User: The target is a bacterial Rrf2 family transcriptional regulator.

Target sequence: MKKSYIWPKLTRETAKMLSQTAMYAIKAMGFIANYGDGKPVLSRTISAEMNIPQNFLSKIMNRLVQAGYLKSIRGTNGGFMLEHDPNQVSMREIAGLFMNLDELKRCFLGLTRCDGSCSLHKEWAPIMERFEKLLENTSIKKVKINRSTSVKNLEV

Starting binder: GLSLIDLIQRIDDAFAEFLRRYRRRNGNRDFDEDFFDEFDDFFNRVRRQLRGEFDDDDDDDADEFFDLAFRIYIRLFSRLLS

Co-folded model of the target and the binder:
Amino acid sequence: MKKSYIWPKLTRETAKMLSQTAMYAIKAMGFIANYGDGKPVLSRTISAEMNIPQNFLSKIMNRLVQAGYLKSIRGTNGGFMLEHDPNQVSMREIAGLFMNLDELKRCFLGLTRCDGSCSLHKEWAPIMERFEKLLENTSIKKVKINRSTSVKNLEV
Amino acid sequence: GLSLIDLIQRIDDAFAEFLRRYRRRNGNRDFDEDFFDEFDDFFNRVRRQLRGEFDDDDDDDADEFFDLAFRIYIRLFSRLLS
Repeated sequence: MKKSYIWPKLTRETAKMLSQTAMYAIKAMGFIANYGDGKPVLSRTISAEMNIPQNFLSKIMNRLVQAGYLKSIRGTNGGFMLEHDPNQVSMREIAGLFMNLDELKRCFLGLTRCDGSCSLHKEWAPIMERFEKLLENTSIKKVKINRSTSVKNLEV
Repeated sequence: GLSLIDLIQRIDDAFAEFLRRYRRRNGNRDFDEDFFDEFDDFFNRVRRQLRGEFDDDDDDDADEFFDLAFRIYIRLFSRLLS
């Protein structure tokens, strides 16, 4: 019996738990929360410290300002600041601005055409609910930079 | 130590590399039980390596995350094995 050939649709982007953009957004928020000392932080500082390409970061920061999580400060000592207490801002809220977590619960791998069995969807939804709860229970304050940059390559 | 977001990123990146290497060796052929065996070996290697680096005050969250990540990635391929 021939199986549905799904392999070409499993790319690096579709096989990740968090989108690259959501990951960058969480890291940017965590950097400001932990290393901004209540002062505005320059976008280029975040880009350098978190290794986020500047073009991605610019769009992310604008979206975070639009959503009310950051404010932009103009002038010589300007940059970006948090609007809220970082202990009250979850990873889930930030990720949700850049990916559709509700769609992932409904559709395996977020495929545009979902033809999986009911048993597969039944097992998927509880797993994604646990993942969302993990993100909800983790504030951006807990997102820290690892200042040790010597990270060994994982054996894959 | 690694934070939760670093764990997520490291595992996602490692899995992307695992898929790239597997596809290079095997092309776009259909799945088989050898893929699942290789995935299991891959995940256990990554977990062992990351446990040596993880000493954050979120140890309980990290353990939950490793179990959750395994379940997520297994489900990504369960359709290929049925």

All structures and binding effects discussed here are computed, and none is measured.

What does D6E+R75F do to the binder?

Reply: It underperforms the start by a wide margin in silico, with no reliable placement on the target. Binder D6 only grazes the target, while R75 lies against target W124 and I127 and forms a salt bridge with E123. Phenylalanine cannot make that bridge, but neither edit can be blamed separately. The start remains the working design.

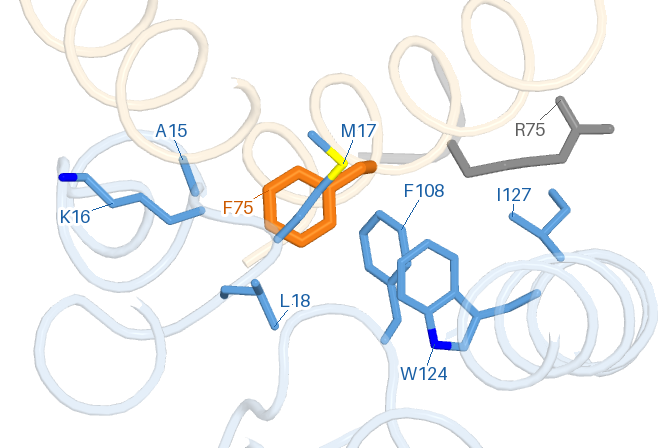
R75F overlaid on the earlier pose near target F108, W124 and I127, with the old side chain gray, the new one orange and target residues blue. Throughout, dashed lines are the polar contacts of just the one model drawn; some don't hold up in repeat predictions, and the text doesn't count them.

User: What about L4E+A14E+D30A+R75K?

Reply: Predicted binding is much weaker, and the binder finds no dependable position. Its L4 normally sits against target M91, L134 and T138, a largely nonpolar patch where glutamate is probably costly. R75K keeps its charge, and binder A14 and D30 have only marginal contacts to lose.

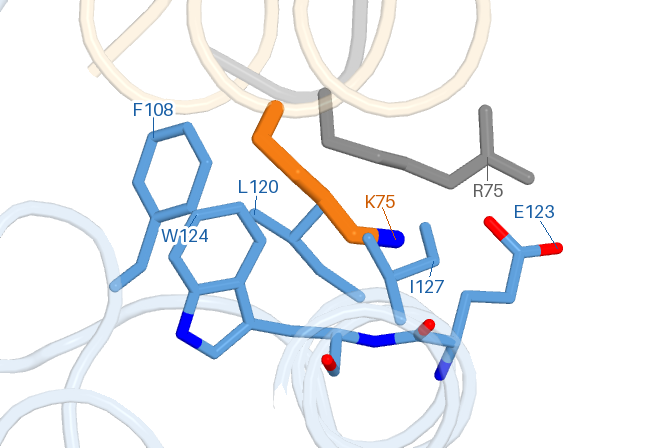
R75K overlaid on the earlier pose, beside target E123, W124 and I127.

User: And S3D+F42I?

Reply: This variant falls far behind in silico and has no trustworthy pose. Binder S3 brushes target K142 and K144, which might seem to welcome an acid, and F42 rests on target V156. Those contacts do not explain so large a drop.

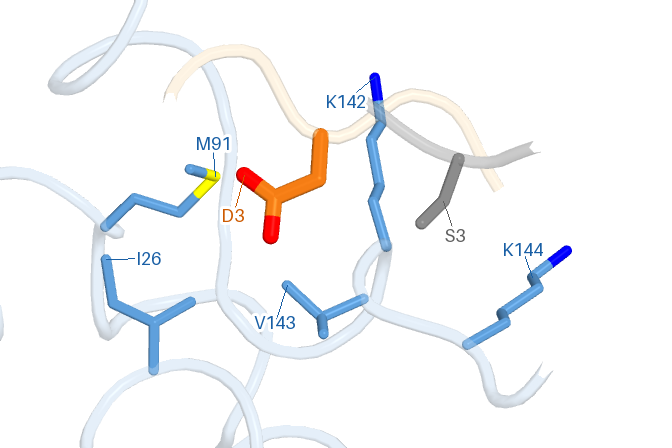
S3D overlaid on the earlier pose, near target K142, V143 and K144.

User: How does G1S+R23H fare?

Reply: It is predicted to weaken binding sharply, leaving the placement uncertain. Binder G1 hardly reaches target N146, but R23 lies against target W7. Histidine is shorter and mostly uncharged, so it may engage that ring less well.

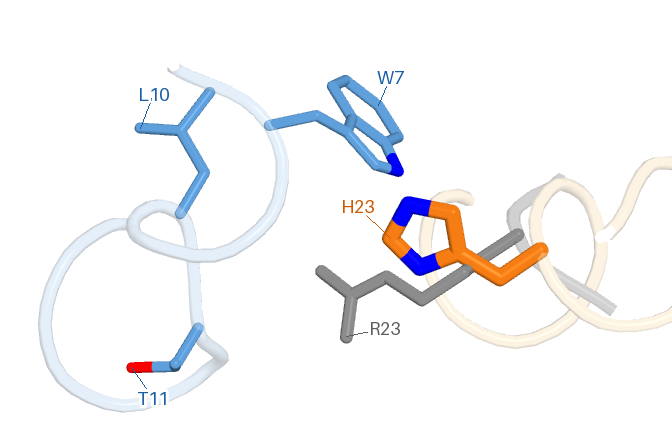
R23H overlaid on the earlier pose, near target W7, L10 and T11.

User: What happens with D12Y+E17F+D67Y+R75N?

Reply: It underperforms heavily in silico, without a credible complex. The edits remove binder D12, which hydrogen-bonds to the backbone of target M17, and E17, which touches target V156. They also give up the salt bridges from binder D67 and R75 to target R130 and E123. Losing these polar partners together may be too much.

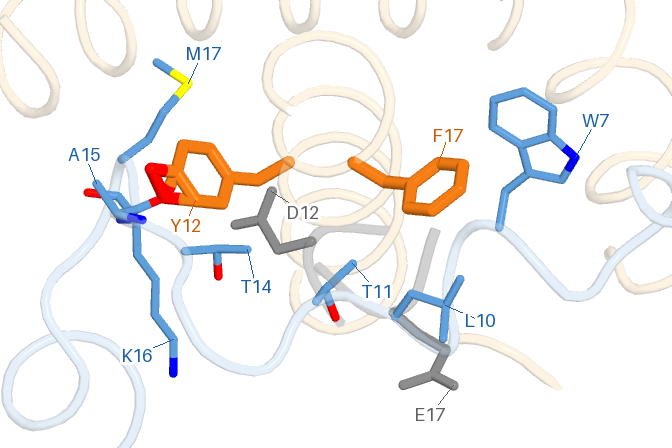
D12Y+E17F with target W7, A15, K16 and M17.

User: What does I72F+R79H do?

Reply: The pair is predicted to strengthen binding and becomes the working design. Binder I72 touches target M17, W124, I127 and F131, whereas F72 keeps M17 and W124 and trades the others for A15, F108 and M128. The larger ring plausibly fills this hydrophobic pocket better, though its effect is not isolated. Binder H79 retains R79's contact with target L120 but loses F108, and binder E64 gains a salt bridge with target R130.

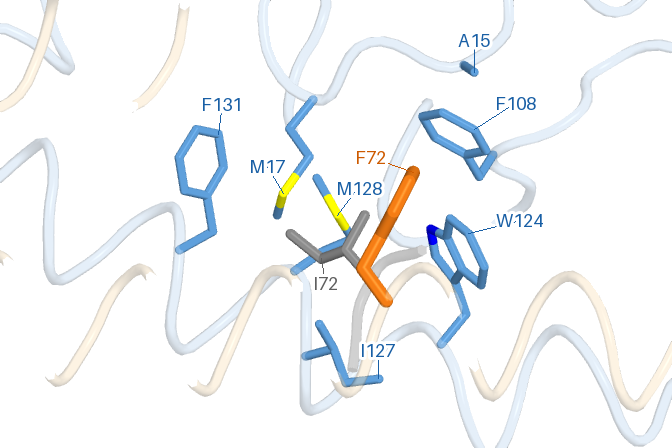
I72F among target A15, M17, F108, W124 and M128.

User: And D61N+F72M on that design?

Reply: It greatly underperforms the working design in silico. Binder N61 touches target L134 just as D61 does. Binder M72 reaches target I127 but lets go of A15 and M128, suggesting that a flexible chain fills the pocket less well than a rigid ring.

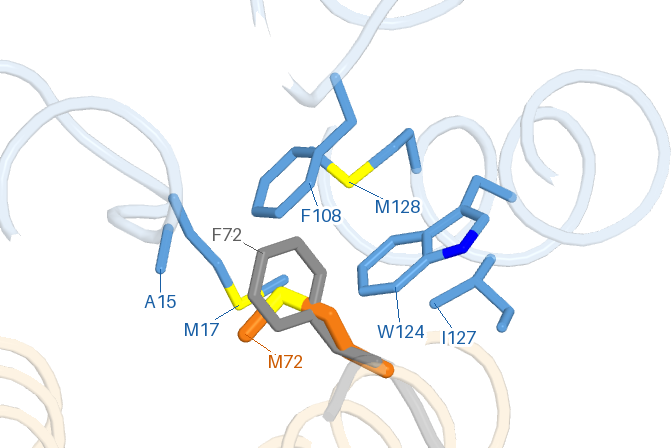
F72M among target M17, F108, W124, I127 and M128.

User: What about F42Y+L50V+D67E+L80M?

Reply: These edits are predicted to weaken binding. Shortening binder L50 to valine loses target L154, while position 42 shifts from target V156 to L154. Binder E67 preserves the bridge to target R130 and M80 gains target L10, but binder E64 loses target L134. A looser hold on the target's C-terminal tail is one possible cause.

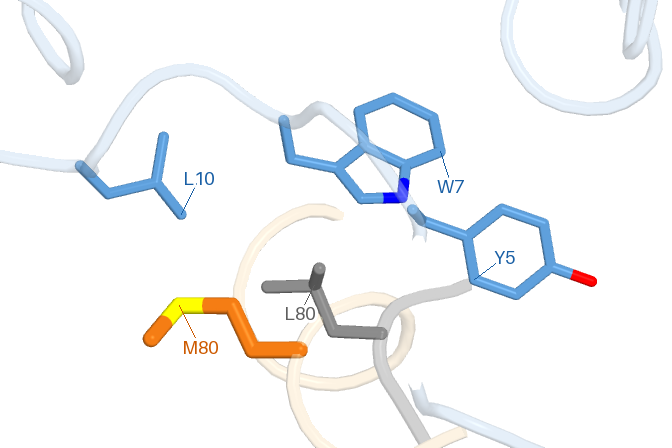
L80M near target Y5, W7 and L10.

User: How does R10D+D61F do?

Reply: It underperforms in silico. Binder R10 hydrogen-bonds to the backbone of target T149, which the short aspartate only skims. Binder F61 still meets target L134, but the bridge from binder D55 to target K144 disappears, as do the contacts of binder E64 and F65 with target L134 and F131. The tail may need arginine's reach and hydrogen-bond donors.

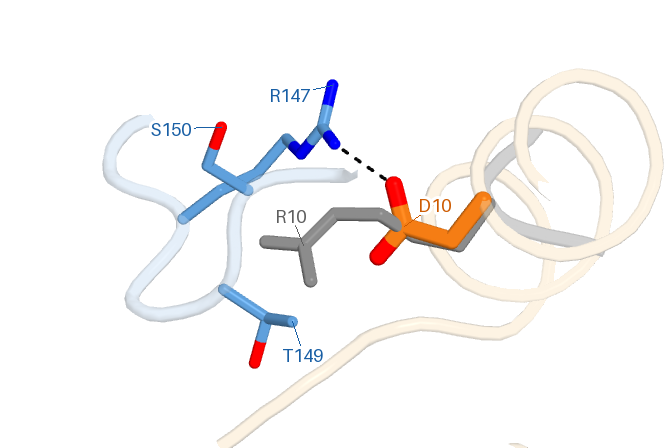
R10D near target R147, T149 and S150.

User: And L4H+F77Y?

Reply: Modelled binding weakens drastically, and no convincing pose emerges. Binder L4 lies against target L134 and T138, and F77 against target W7. Both replacements add polarity to nonpolar contacts, and the histidine echoes the earlier glutamate at position 4.

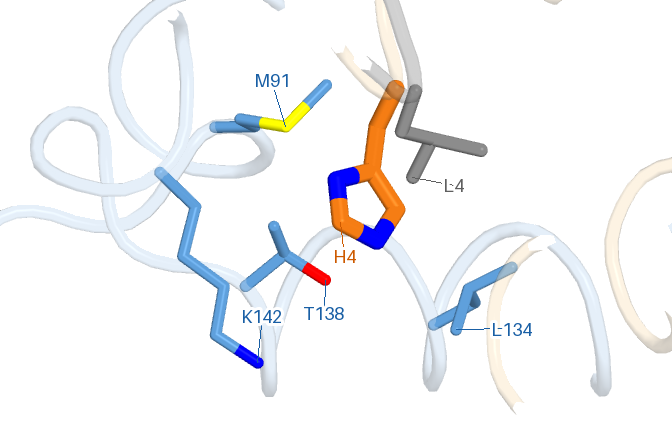
L4H near target M91, L134 and T138.

User: What comes of Q9I+F42I?

Reply: The variant underperforms severely in silico and cannot be placed reliably. Binder Q9 rests on target M23 and hydrogen-bonds to K27, a bond isoleucine's side chain cannot make. F42I, at the contact with target V156, also appears in an earlier poor variant, so either edit could be responsible.

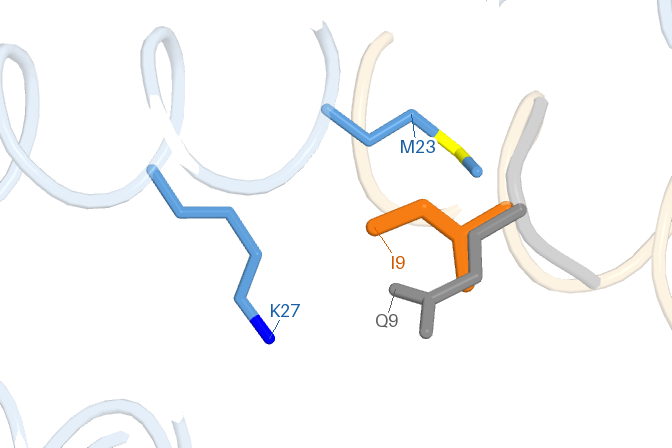
Q9I beside target M23 and K27.

User: What about D61E+Y73L?

Reply: A large loss of binding is predicted, with the pose unresolved. D61E only lengthens an acid beside target L134. Y73L removes the hydroxyl that can hydrogen-bond to the backbone of target A15, which seems the likelier cost.

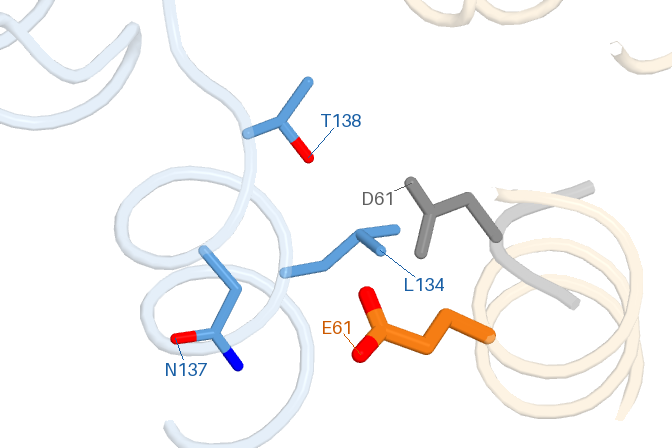
D61E near target L134, N137 and T138.

User: And Q49N+Y73M?

Reply: This pair also underperforms badly in silico, again without a settled pose. Binder Q49 lies along target L154 and E155 and hydrogen-bonds to the E155 backbone, which asparagine may be too short to reach. Methionine at binder position 73, like leucine, has no hydroxyl to offer target A15.

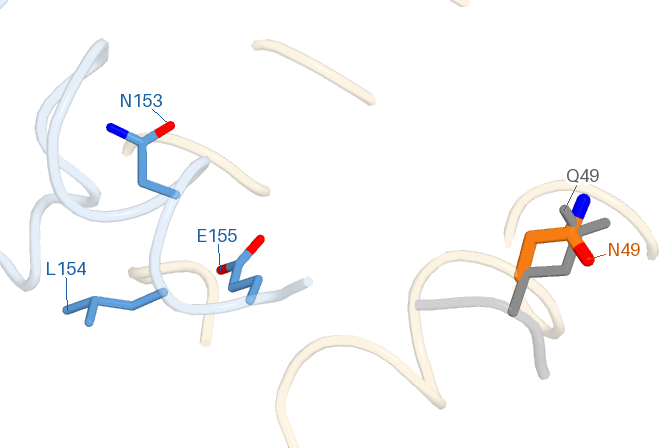
Q49N beside target N153, L154 and E155.

User: How does D30S+F42L fare?

Reply: It is predicted to weaken binding, for reasons the contacts leave unclear. Binder position 30 loses a faint touch on target S4, and L42 meets target V156 as F42 does. Target A15 swaps binder F15 for L76.

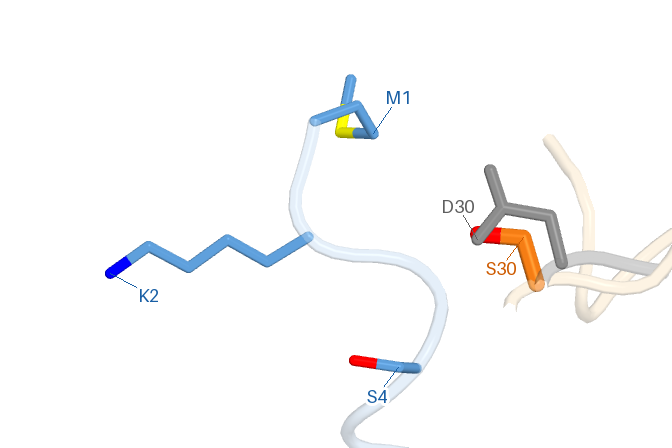
D30S near target M1, K2 and S4.

User: What does D30R do alone?

Reply: It outperforms in silico and joins the working design. Binder D30 scarcely meets target S4, and R30 makes no lasting contact with the target, although binder L2 gains target N146. The contacts offer no direct explanation. An indirect effect on the binder's loop or overall charge is possible.

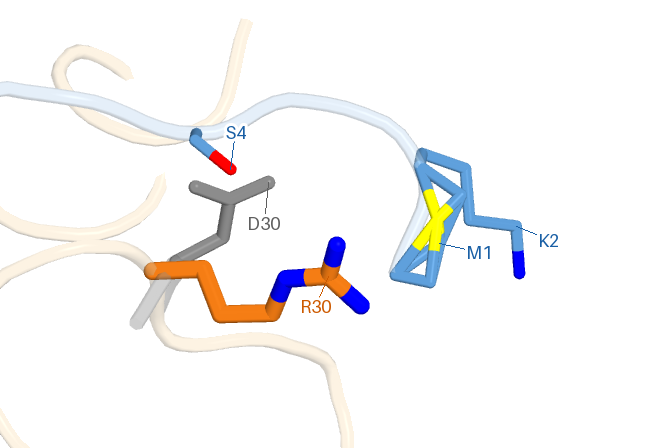
D30R near target M1, K2 and S4.

User: What about F65L+R75F?

Reply: Predicted binding strengthens, so both edits carry forward. Binder L65 keeps target M17 and L134 but gives up F131. Binder F75 loses arginine's salt bridge to target E123, yet stays against E123 and I127 and adds F108, L120 and W124, a mostly hydrophobic surface that should suit a ring. Binder I11 and D12 also gain target M17, while some contacts with target R12 and V156 go.

R75F fares very differently alongside D6E in the starting design, so its value seems to depend on the accompanying edits, perhaps the neighbouring F72.

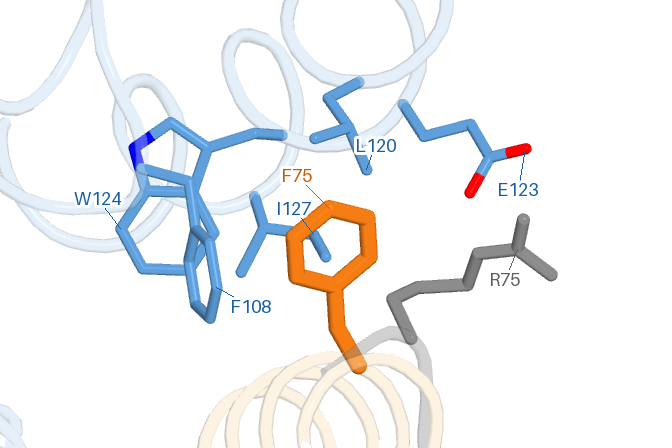
R75F among target F108, L120, E123, W124 and I127.

User: And F18Y+R29K?

Reply: It performs about the same in silico, and the working design stays as it is. Binder Y18 touches target V156 just as F18 does, and neither arginine nor lysine at position 29 holds on to the target.

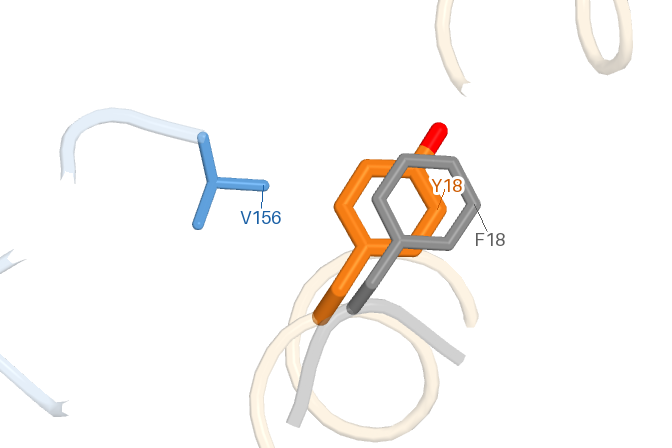
F18Y beside target V156.

User: What happens with I5V+A14G+F42S+L68I?

Reply: The set is predicted to strengthen binding and gives the new working design. Binder V5 keeps target M23, I26 and V143 while trading M91 for K27. Binder I68 adds target L134 to the R130 and F131 that leucine touches.

Binder G14, like alanine, only grazes the target's tail, and S42 largely releases target V156. However, binder V46 now meets V156, and binder R10 and Q49 gain hydrogen bonds to the backbone of target K152 and E155. The smaller side chains may let the tail settle differently, though no single edit can take the credit.

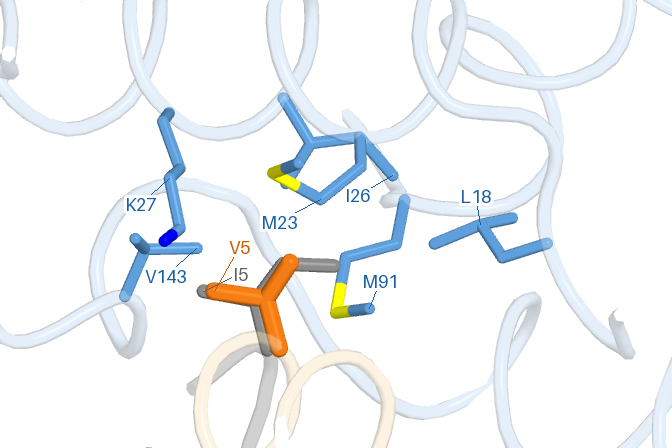
I5V among target M23, I26, K27, M91 and V143.

User: How does L4K+A69E do?

Reply: It underperforms by a long way in silico, with no reliable pose. The edits put charges where binder L4 meets target M91, L134 and T138 and where binder A69 meets target M17. Burying either charge is probably unfavourable.

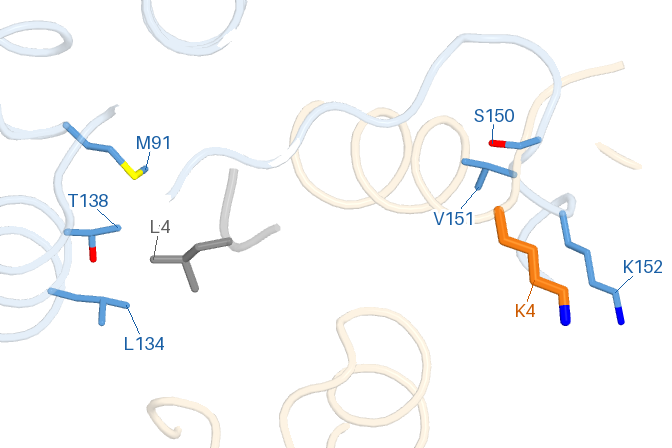
L4K overlaid on the earlier pose, near target M91, L134 and T138.

User: Which design is best overall?

Reply: It is the working design, carrying I5V+A14G+D30R+F42S+F65L+L68I+I72F+R75F+R79H. It far outperforms the start in silico, and its interface is predicted with confidence.

Final binder: GLSLVDLIQRIDDGFAEFLRRYRRRNGNRRFDEDFFDEFDDSFNRVRRQLRGEFDDDDDDDADELFDIAFRFYIFLFSHLLS

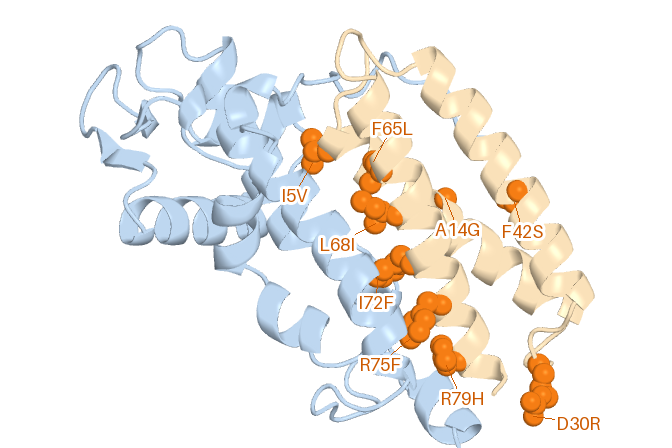
The whole final complex, with the target pale blue, the binder pale orange and side chains that differ from the start as orange spheres.

User: What does this target want from a binder?

Reply: The predictions favor a hydrophobic centre with well-placed polar contacts around it, although most of the evidence comes from combined edits. On the binder's third helix, they favor phenylalanine at 72 against target M17, W124 and M128 and, in that setting, another at 75 against target F108, L120 and W124. Aliphatic side chains suit binder 65 and 68 near target L134, and alanine suits 69 beside target M17. On the first helix, they favor leucine at 4 against target M91, L134 and T138, and valine at 5 against target M23 and I26.

The favored polar contacts are hydrogen bonds from binder Q9 to target K27, D12 to the target's M17 backbone and Y73 to its A15 backbone, plus salt bridges from binder E64 and D67 to target R130. Along the target's tail, binder R10 and Q49 reach the backbone while V46 and L50 cover target L154. Serine at binder 42 is tolerated, and arginine at 30 helps without a clear contact.

The predictions argue against polar or charged residues at binder 4, an acid at 69, methionine at 72, replacing Y73 with a nonpolar side chain, and shortening positions 10, 49 or 50.